The starting design is a 63-residue minibinder with three helices and an extended tail, modelled against a DUF192 domain-containing protein from Spiribacter.

Target: MKRWIFRIAGGLLLAGSILLANQWLTAEPVEPPDVWQSMAVGEVQIQRPDGSSATLPVRIAQTASQRAQGMQHLPAAIIREHPIWFAFNQPQVVSWHMRNVALPLDILYIDASGRIIGREVMQPNGTGYGINAPITAALELAAGQAADYGLEVGVRLRLGR

Starting binder: DEEEKQEVLIILTDFSFENLEKLMASLKADVDNGEEEMKELYALVKSYYQNVKEGKPTGVIFN

Predicted starting complex, target first:
């Protein structure tokens, strides 16, 4: 029953977005999913409290379909090579699941000021993850990679191109 | 059902506050015109909008 989805599609004025959402709900491809492939590539600027900085290449989950796709149905090598920056239009409190994700992930929660305010390690098939605070972004990496980039609470992140 | 509710909530995360307000007004008009089947959807969208404004859990789940 998809009647509600069609009713709210006019509110976005972006019918294409709804069609893509329907595709990701039904797909289980052998290759990386089309929605994942549609994510733009960019860089996260990392500003640490000690004054050091770095950049991290990321894929950007900008749309609802891309955020819902996330790291699902990806080979381990792809997950390790392609961290995902989840972008939200406004601060929100959301939860996270790990169905169909091949590796444990680090997740970093970012507030409206661009500061990491929390982190978790998520296990395959786990559910109920999330910080009970509004976020404007989340960054997912293979578990252990957050430490490699010095990504901890208090670090400031900014999405570039 | 719960699956459809999740699909709606996921889509709503793409709405700006302005577009959520327009959607709520449109749904309220449907309900006021006797479209009883839209009452539950209106309540869901209204609840989501209020939770986002108040910094409360939205019930949306991503990965």
């Amino acid at each position: 029953m998809k009647r509600w989805i069609f009713r709210i599609a006019g509110g976005l004025l972006l019918a294409g977005s709804i069609l893509l959402a329907n595709q990701w709900l039904t797909a289980e491809p052998v290759e990386p999913p089309d929605v994942w492939q549609s994510m733009a590539v960019g860089e996260v600027q990392i500003q640490r409290p000690d004054g050091s900085s770095a950049t991290l290449p990321v894929r950007i989950a900008q749309t609802a379909s891309q955020r819902a796709q996330g790291m699902q149905h990806l080979p381990a090598a792809i997950i390790r090579e392609h961290p995902i920056w989840f972008a939200f239009n406004q601060p929100q409190v959301v939860s996270w699941h790990m169905r169909n994700v091949a590796l444990p992930l680090d997740i970093l929660y970012i507030d409206a000021s661009g500061r990491i305010i929390g982190r978790e390690v998520m296990q395959p098939n786990g559910t109920g993850y999330g910080i009970n605070a509004p976020i404007t972004a989340a960054l997912e990496l293979a578990a252990g990679q957050a430490a490699d980039y010095g990504l901890e609470v208090g670090v400031r992140l900014r999405l570039g191109r | 059902d719960e699956e459809e509710k999740q699909e709606v909530l996921i889509i709503l995360t793409d709405f700006s506050f302005e577009n959520l307000e327009k959607l709520m007004a449109s749904l309220k008009a449907d309900v006021d015109n006797g479209e009883e089947e839209m009452k539950e959807l209106y309540a869901l969208v209204k609840s989501y909008y209020q939770n986002v404004k108040e910094g409360k859990p939205t019930g949306v789940i991503f990965n």

The binder's helices gather around the target's N-terminal segment, including Trp4, Arg7 and Ile8. At the end of the first helix, binder Thr13 and Asp14 reach target Arg67. The tail runs along target residues 93 to 97, pairing backbone with backbone and setting binder Phe62 among target Phe88, Val94 and Trp96.

All structures and effects here come from computational predictions of the interface, not from measurements. Each design edits the template, meaning the best binder so far.

## Positions 40 and 63

After Glu40Ile/Asn63Tyr, how well does the binder bind? Probably far less well. Tyr63 reaches target His97, Met98 and Arg99, but Ile40 drops the glutamate's contact with target Trp4, and binder Glu4 and Val8 lose interactions there too. Loosening around that tryptophan may outweigh the tail's gains.

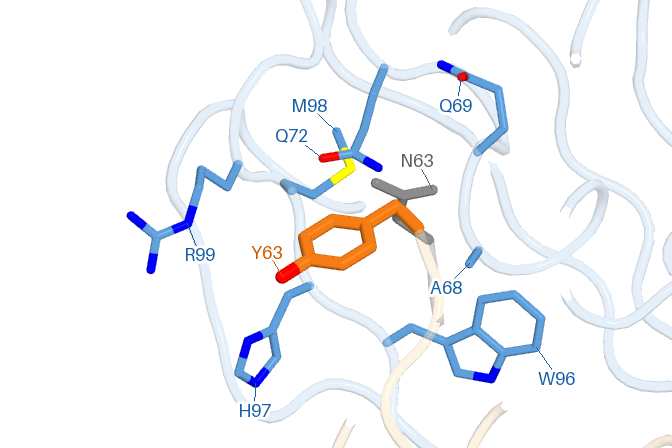
Asn63Tyr near target Gln72, His97 and Arg99, with the old side chain gray, the new one orange and target residues blue. The close-ups each come from a single predicted structure, whose polar contacts are dashed; the text follows the consensus of the predictions, so the two can differ.

## Position 4

What does Glu4Lys do to complex formation? It is predicted to leave it about the same. The glutamate touches target Trp4 and hydrogen-bonds to its backbone, while the lysine rests against target Met1. The position seems tolerant, and the template stays.

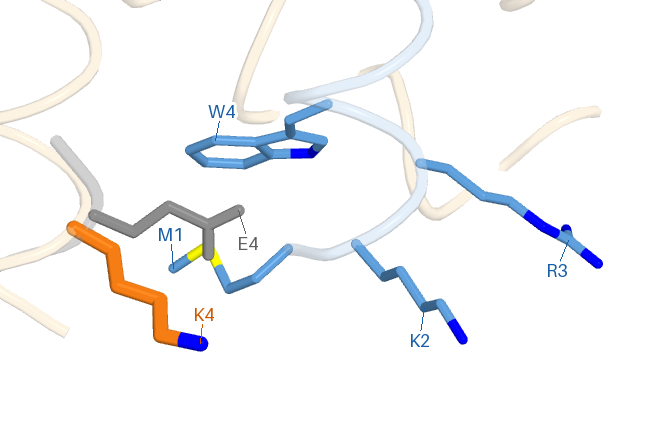
Glu4Lys beside target Met1 through Trp4.

## Positions 7, 12 and 40

Does binding rise after Glu7Ser/Leu12Lys/Glu40Val? No, it is predicted to fall sharply, and the model cannot place the binder reliably. The edits remove a salt bridge partner for target Lys2, put a charge near greasy target Ile8 and shorten a side chain touching target Trp4. Any of these could contribute.

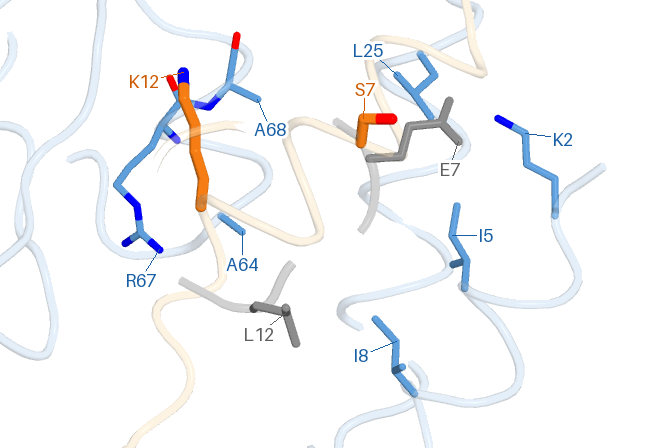
Glu7Ser/Leu12Lys laid onto the template's pose, near target Lys2, Ile5 and Ile8.

## Positions 13, 17 and 27

How does the binder fare with Thr13Asp/Phe17Leu/Leu27Ile? Probably much worse. Asp13 turns a hydrogen bond with target Arg67 into a salt bridge, but Leu17 and Ile27 only graze their former partners, target Gln90 and Arg7. A second acid beside binder Asp14 may also be unwelcome.

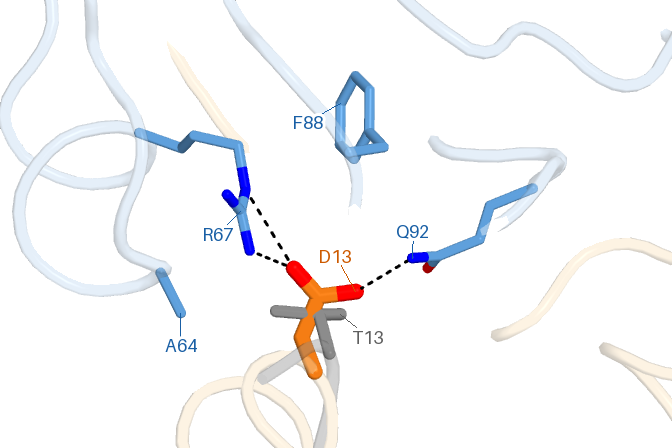
Thr13Asp with target Arg67, Phe88 and Gln92.

## Positions 13, 38 and 58

Is complex formation favoured by Thr13Trp/Met38Tyr/Thr58Lys? It is predicted to be strongly disfavoured. Trp13 lies against target Ala64 and Phe88 but gives up the hydrogen bonds to Arg67, and Lys58 loses those to target Val93. Tyr38's firmer contact with target Arg7 apparently cannot compensate.

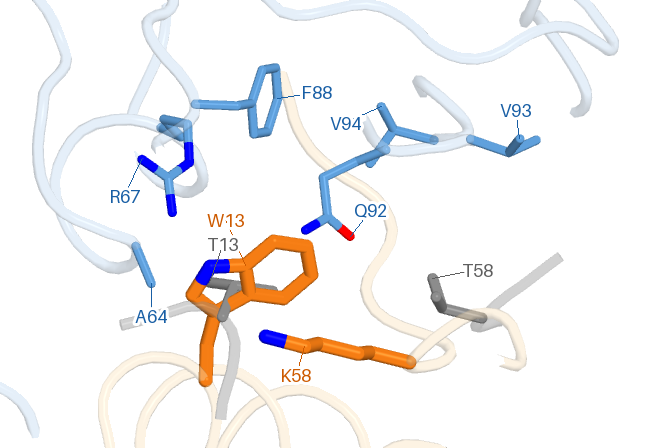
Thr13Trp/Thr58Lys near target Arg67, Phe88 and Val93.

## Position 61

Does Ile61Tyr raise binding? Yes, it is predicted to rise, and this becomes the template. Both side chains touch target Ser95, Trp96 and His97, so new partners don't explain the gain. A flat ring may simply cover this stretch better.

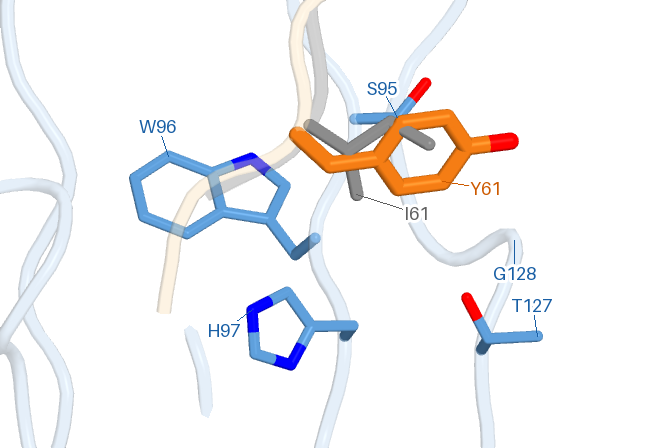
Ile61Tyr against target Ser95, Trp96 and His97.

## Positions 13 and 60

After Thr13Ser/Val60Ala, how well does it bind? Probably better, and both edits carry forward. Ser13 keeps the hydrogen bond to target Arg67 and adds one through its backbone to target Gln92. Ala60 gives up contact with target Val94 but still pairs with Ser95. Smaller side chains may ease the fit, though neither is tested alone.

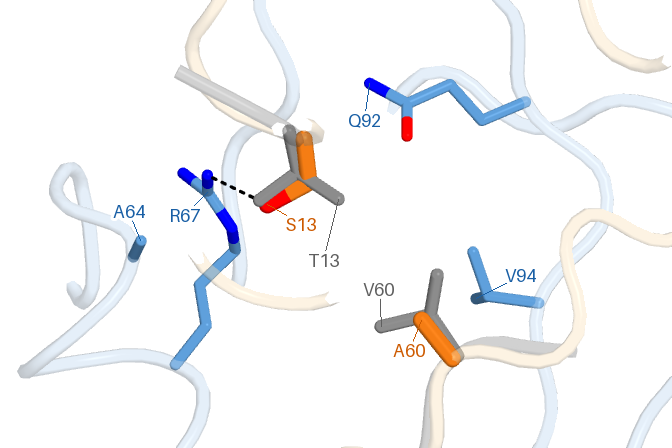
Thr13Ser/Val60Ala with target Arg67, Gln92 and Val94.

## Positions 10 and 61

How does Ile10Pro/Tyr61Trp affect complex formation? The prediction turns heavily against it. Trp61 extends to target Thr127 and Gly128, but Pro10 loses most of the isoleucine's contact with target Ala64 and Ala68. Proline cannot donate a backbone hydrogen bond, so it may distort the first helix.

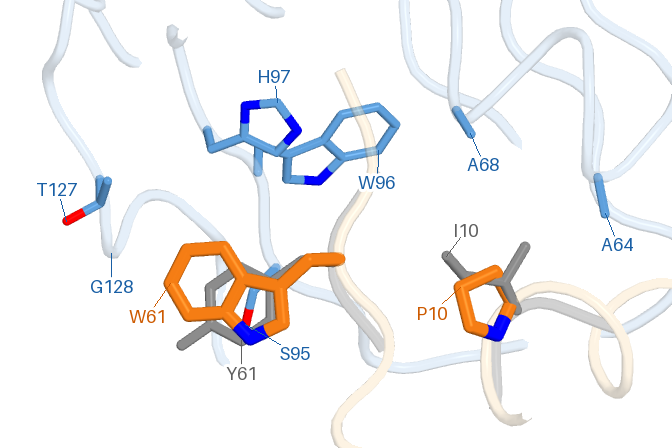
Ile10Pro/Tyr61Trp near target Ala64, Ala68, Trp96 and Thr127.

## Positions 13 and 62

Does binding increase with Ser13Thr/Phe62Tyr? No, predicted binding drops steeply, with no dependable placement of the binder. Threonine was accommodated in the starting design, so suspicion falls on Tyr62, whose hydroxyl would enter a largely nonpolar pocket.

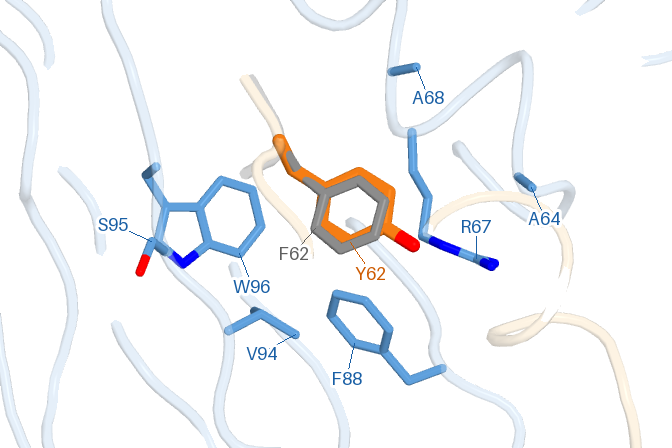
Phe62Tyr among target Arg67, Phe88, Val94 and Trp96.

## Positions 7, 10 and 44

How well does Glu7Met/Ile10Gly/Leu44Met bind? Probably less well than the template. Met7 swaps the salt bridge to target Lys2 for contacts with target Trp4, Ala21 and Trp24. Gly10 has no side chain to cover target Ala64 and Ala68, and Met44 slips off Trp4.

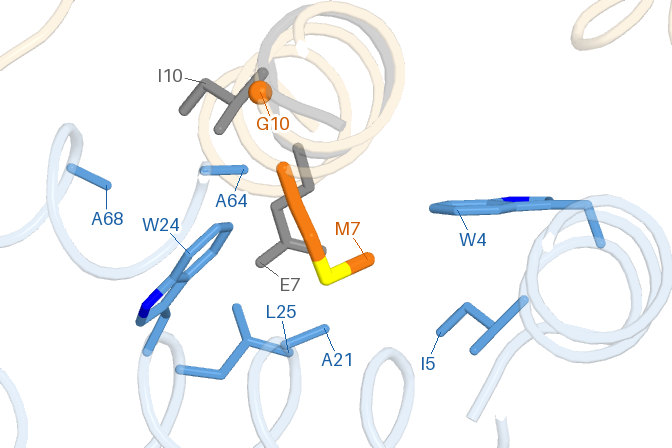
Glu7Met/Ile10Gly near target Trp4, Trp24, Ala64 and Ala68.

## Position 6

What follows for the complex from Gln6Glu? Its formation is predicted to be essentially unaffected, so the edit is not kept. The glutamine has no lasting partner, whereas the glutamate pairs with target Arg99. Such a salt bridge may barely repay the water its charges shed.

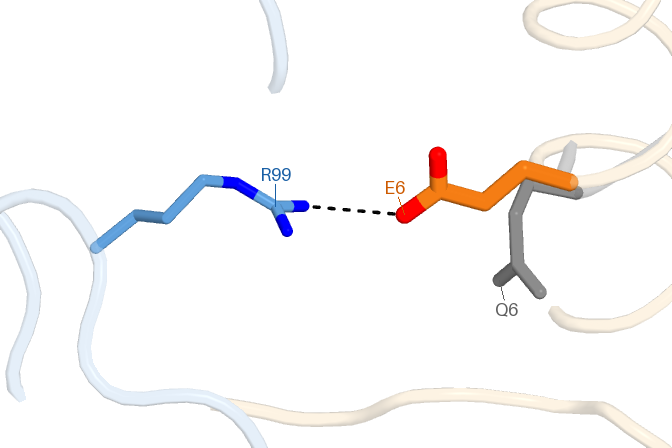
Gln6Glu and target Arg99.

## Position 17

Does Phe17Leu alone lift binding? No, predicted binding stays flat, and so the template is unchanged. Leucine only brushes target Gln90, where the ring used to rest, suggesting that this contact matters little.

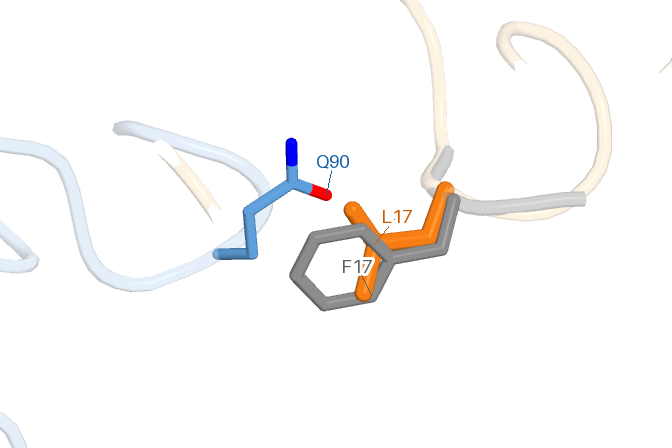
Phe17Leu beside target Gln90.

## Positions 3, 12 and 62

With Glu3Asp/Leu12Arg/Phe62Tyr, how good is binding? Probably far poorer, as no reliable arrangement emerges. Asp3 shortens an acid that paired with target Lys2, and Arg12 adds charge where leucine had no regular partner. Tyr62 is again a suspect, though not isolated.

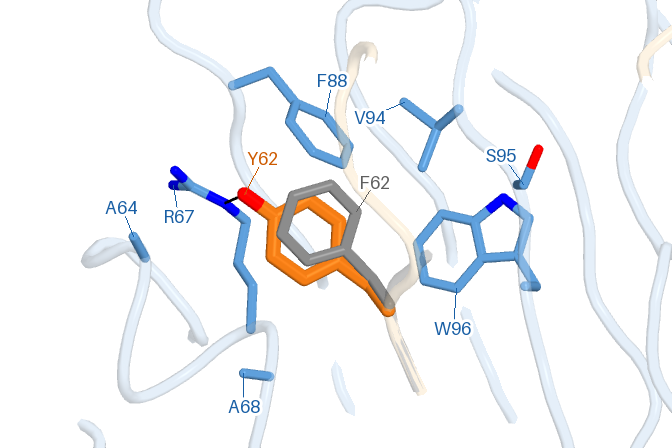
Phe62Tyr with target Ala64, Phe88, Val94 and Trp96.

## Positions 41 and 63

Does Leu41Trp/Asn63Thr favour the complex? It is predicted to disfavour it. Trp41 keeps target Trp4 but trades Ile8 for Met1. Thr63 hydrogen-bonds to the backbone of target Ala68 and Gln69 in place of Met71 and His97. Either rearrangement could carry the cost.

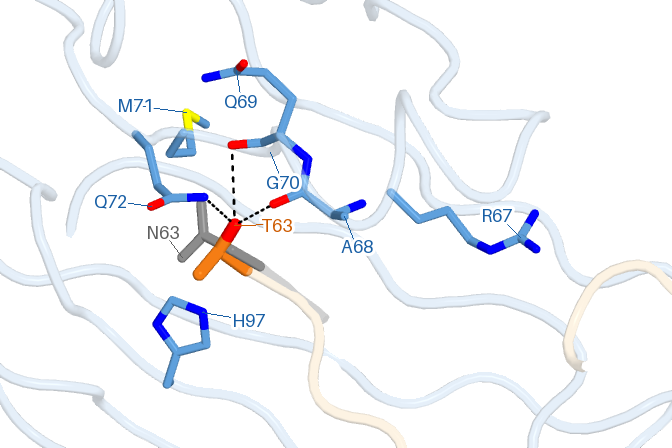
Asn63Thr near target Ala68, Gln69, Met71, Gln72 and His97.

## Position 62

Does binding go up after Phe62Trp? No, it is predicted to fall a long way. Tryptophan keeps the phenylalanine's partners and adds target Ala64 and Ala68, while binder Ser13 loses its bond to target Gln92. The pocket seems sized for phenylalanine, which would also fit the tyrosine designs.

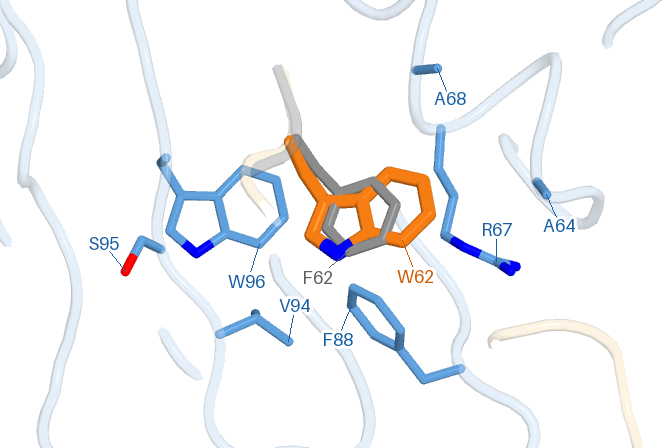
Phe62Trp among target Ala64, Ala68, Phe88 and Trp96.

## Positions 13, 37 and 61

How does Ser13Thr/Glu37Asp/Tyr61Ile bind? Probably less well. Asp37 gains a salt bridge with target Arg3, and Thr13 and Ile61 keep their predecessors' partners, so the contacts don't explain the decline. It is consistent with undoing Ile61Tyr, which helped alone.

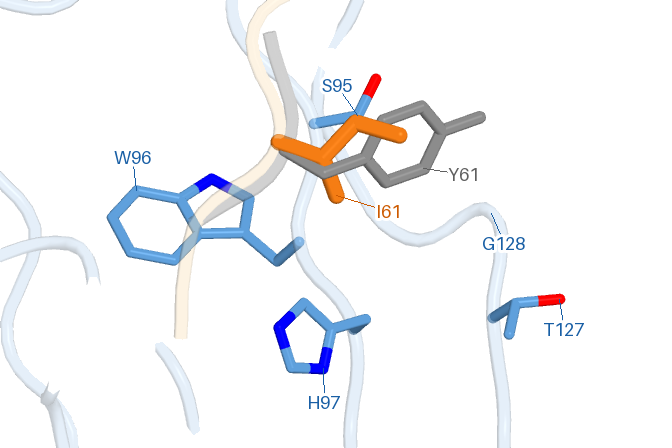
Tyr61Ile along target Ser95, Trp96 and His97.

## Positions 17, 23 and 26

What is the effect of Phe17Leu/Leu23Glu/Ser26Arg on complex formation? It is predicted to be favoured, and all three edits join the template. Leu17 again only skims target Gln90. Glu23 meets target Ala9, and Arg26 gives up the serine's hydrogen bond to target Arg7. Elsewhere, binder Ile10 and Ile11 gain target Ile18 and Leu14, respectively. Since Phe17Leu alone was neutral, the other two edits may help by reseating the target's N-terminal segment.

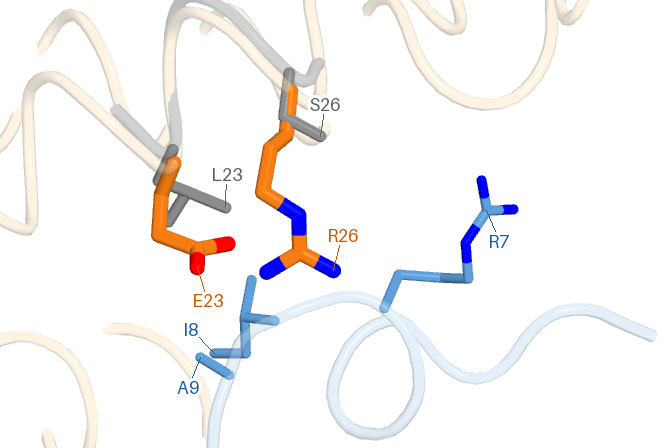
Leu23Glu/Ser26Arg near target Arg7, Ile8 and Ala9.

## Position 11

Does Ile11Asn strengthen binding? No, predicted binding falls drastically, and the binder's position becomes uncertain. Ile11 nestles among target Ile5, Gly11, Leu14 and Ile18. A polar amide probably finds few hydrogen-bond partners in that greasy patch.

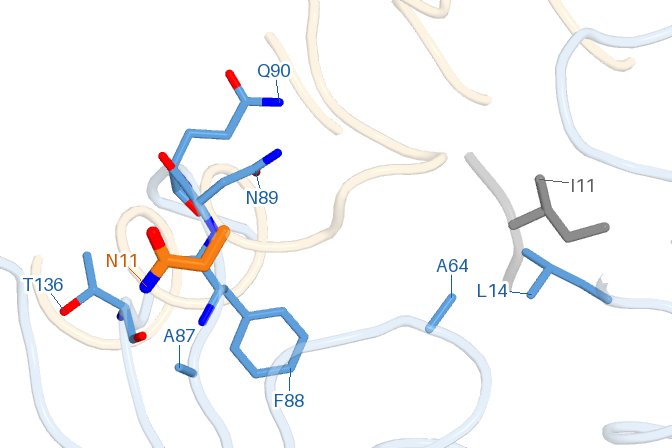
Ile11Asn laid onto the template's pose, with target Leu14, Ala64 and Phe88.

## What the target wants

The best design combines Thr13Ser/Phe17Leu/Leu23Glu/Ser26Arg/Val60Ala/Ile61Tyr. It has a confidently modelled interface and is predicted to bind far better than the start.

Final binder: DEEEKQEVLIILSDFSLENLEKEMARLKADVDNGEEEMKELYALVKSYYQNVKEGKPTGAYFN

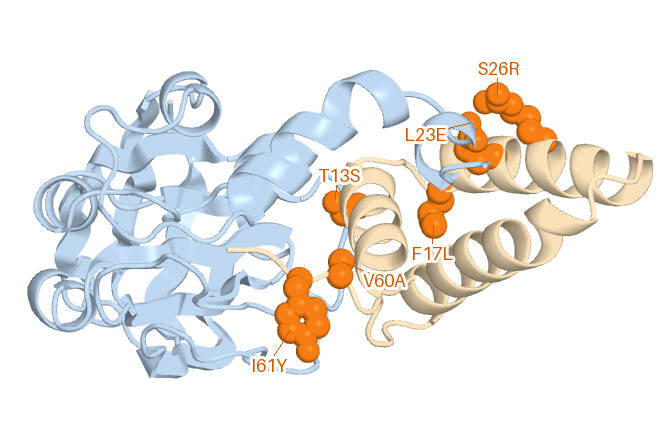
The final complex, with the target pale blue, the binder pale orange and side chains that differ from the start as orange spheres.

The predictions favor a binder that holds both the target's N-terminal segment and the stretch around its Trp96. Single edits give the clearest lessons: binder position 11 wants a hydrophobe such as isoleucine, 61 prefers tyrosine to isoleucine, and 62 prefers phenylalanine to a larger ring.

Combined edits and modelled contacts suggest the rest. Keep binder Ile10 against target Ala64 and Ala68, and a small hydroxyl at 13 beside Asp14 to engage target Arg67. Keep binder Glu40, Leu41 and Leu44 around target Trp4, and preserve the tail's backbone pairing, for which alanine suffices at 60.

The predictions argue against a polar residue at 11, extra bulk at 62 and, less certainly, proline or glycine at 10. They also caution against counting on added contacts, since several designs gain a salt bridge or a new neighbour without any rise in predicted binding.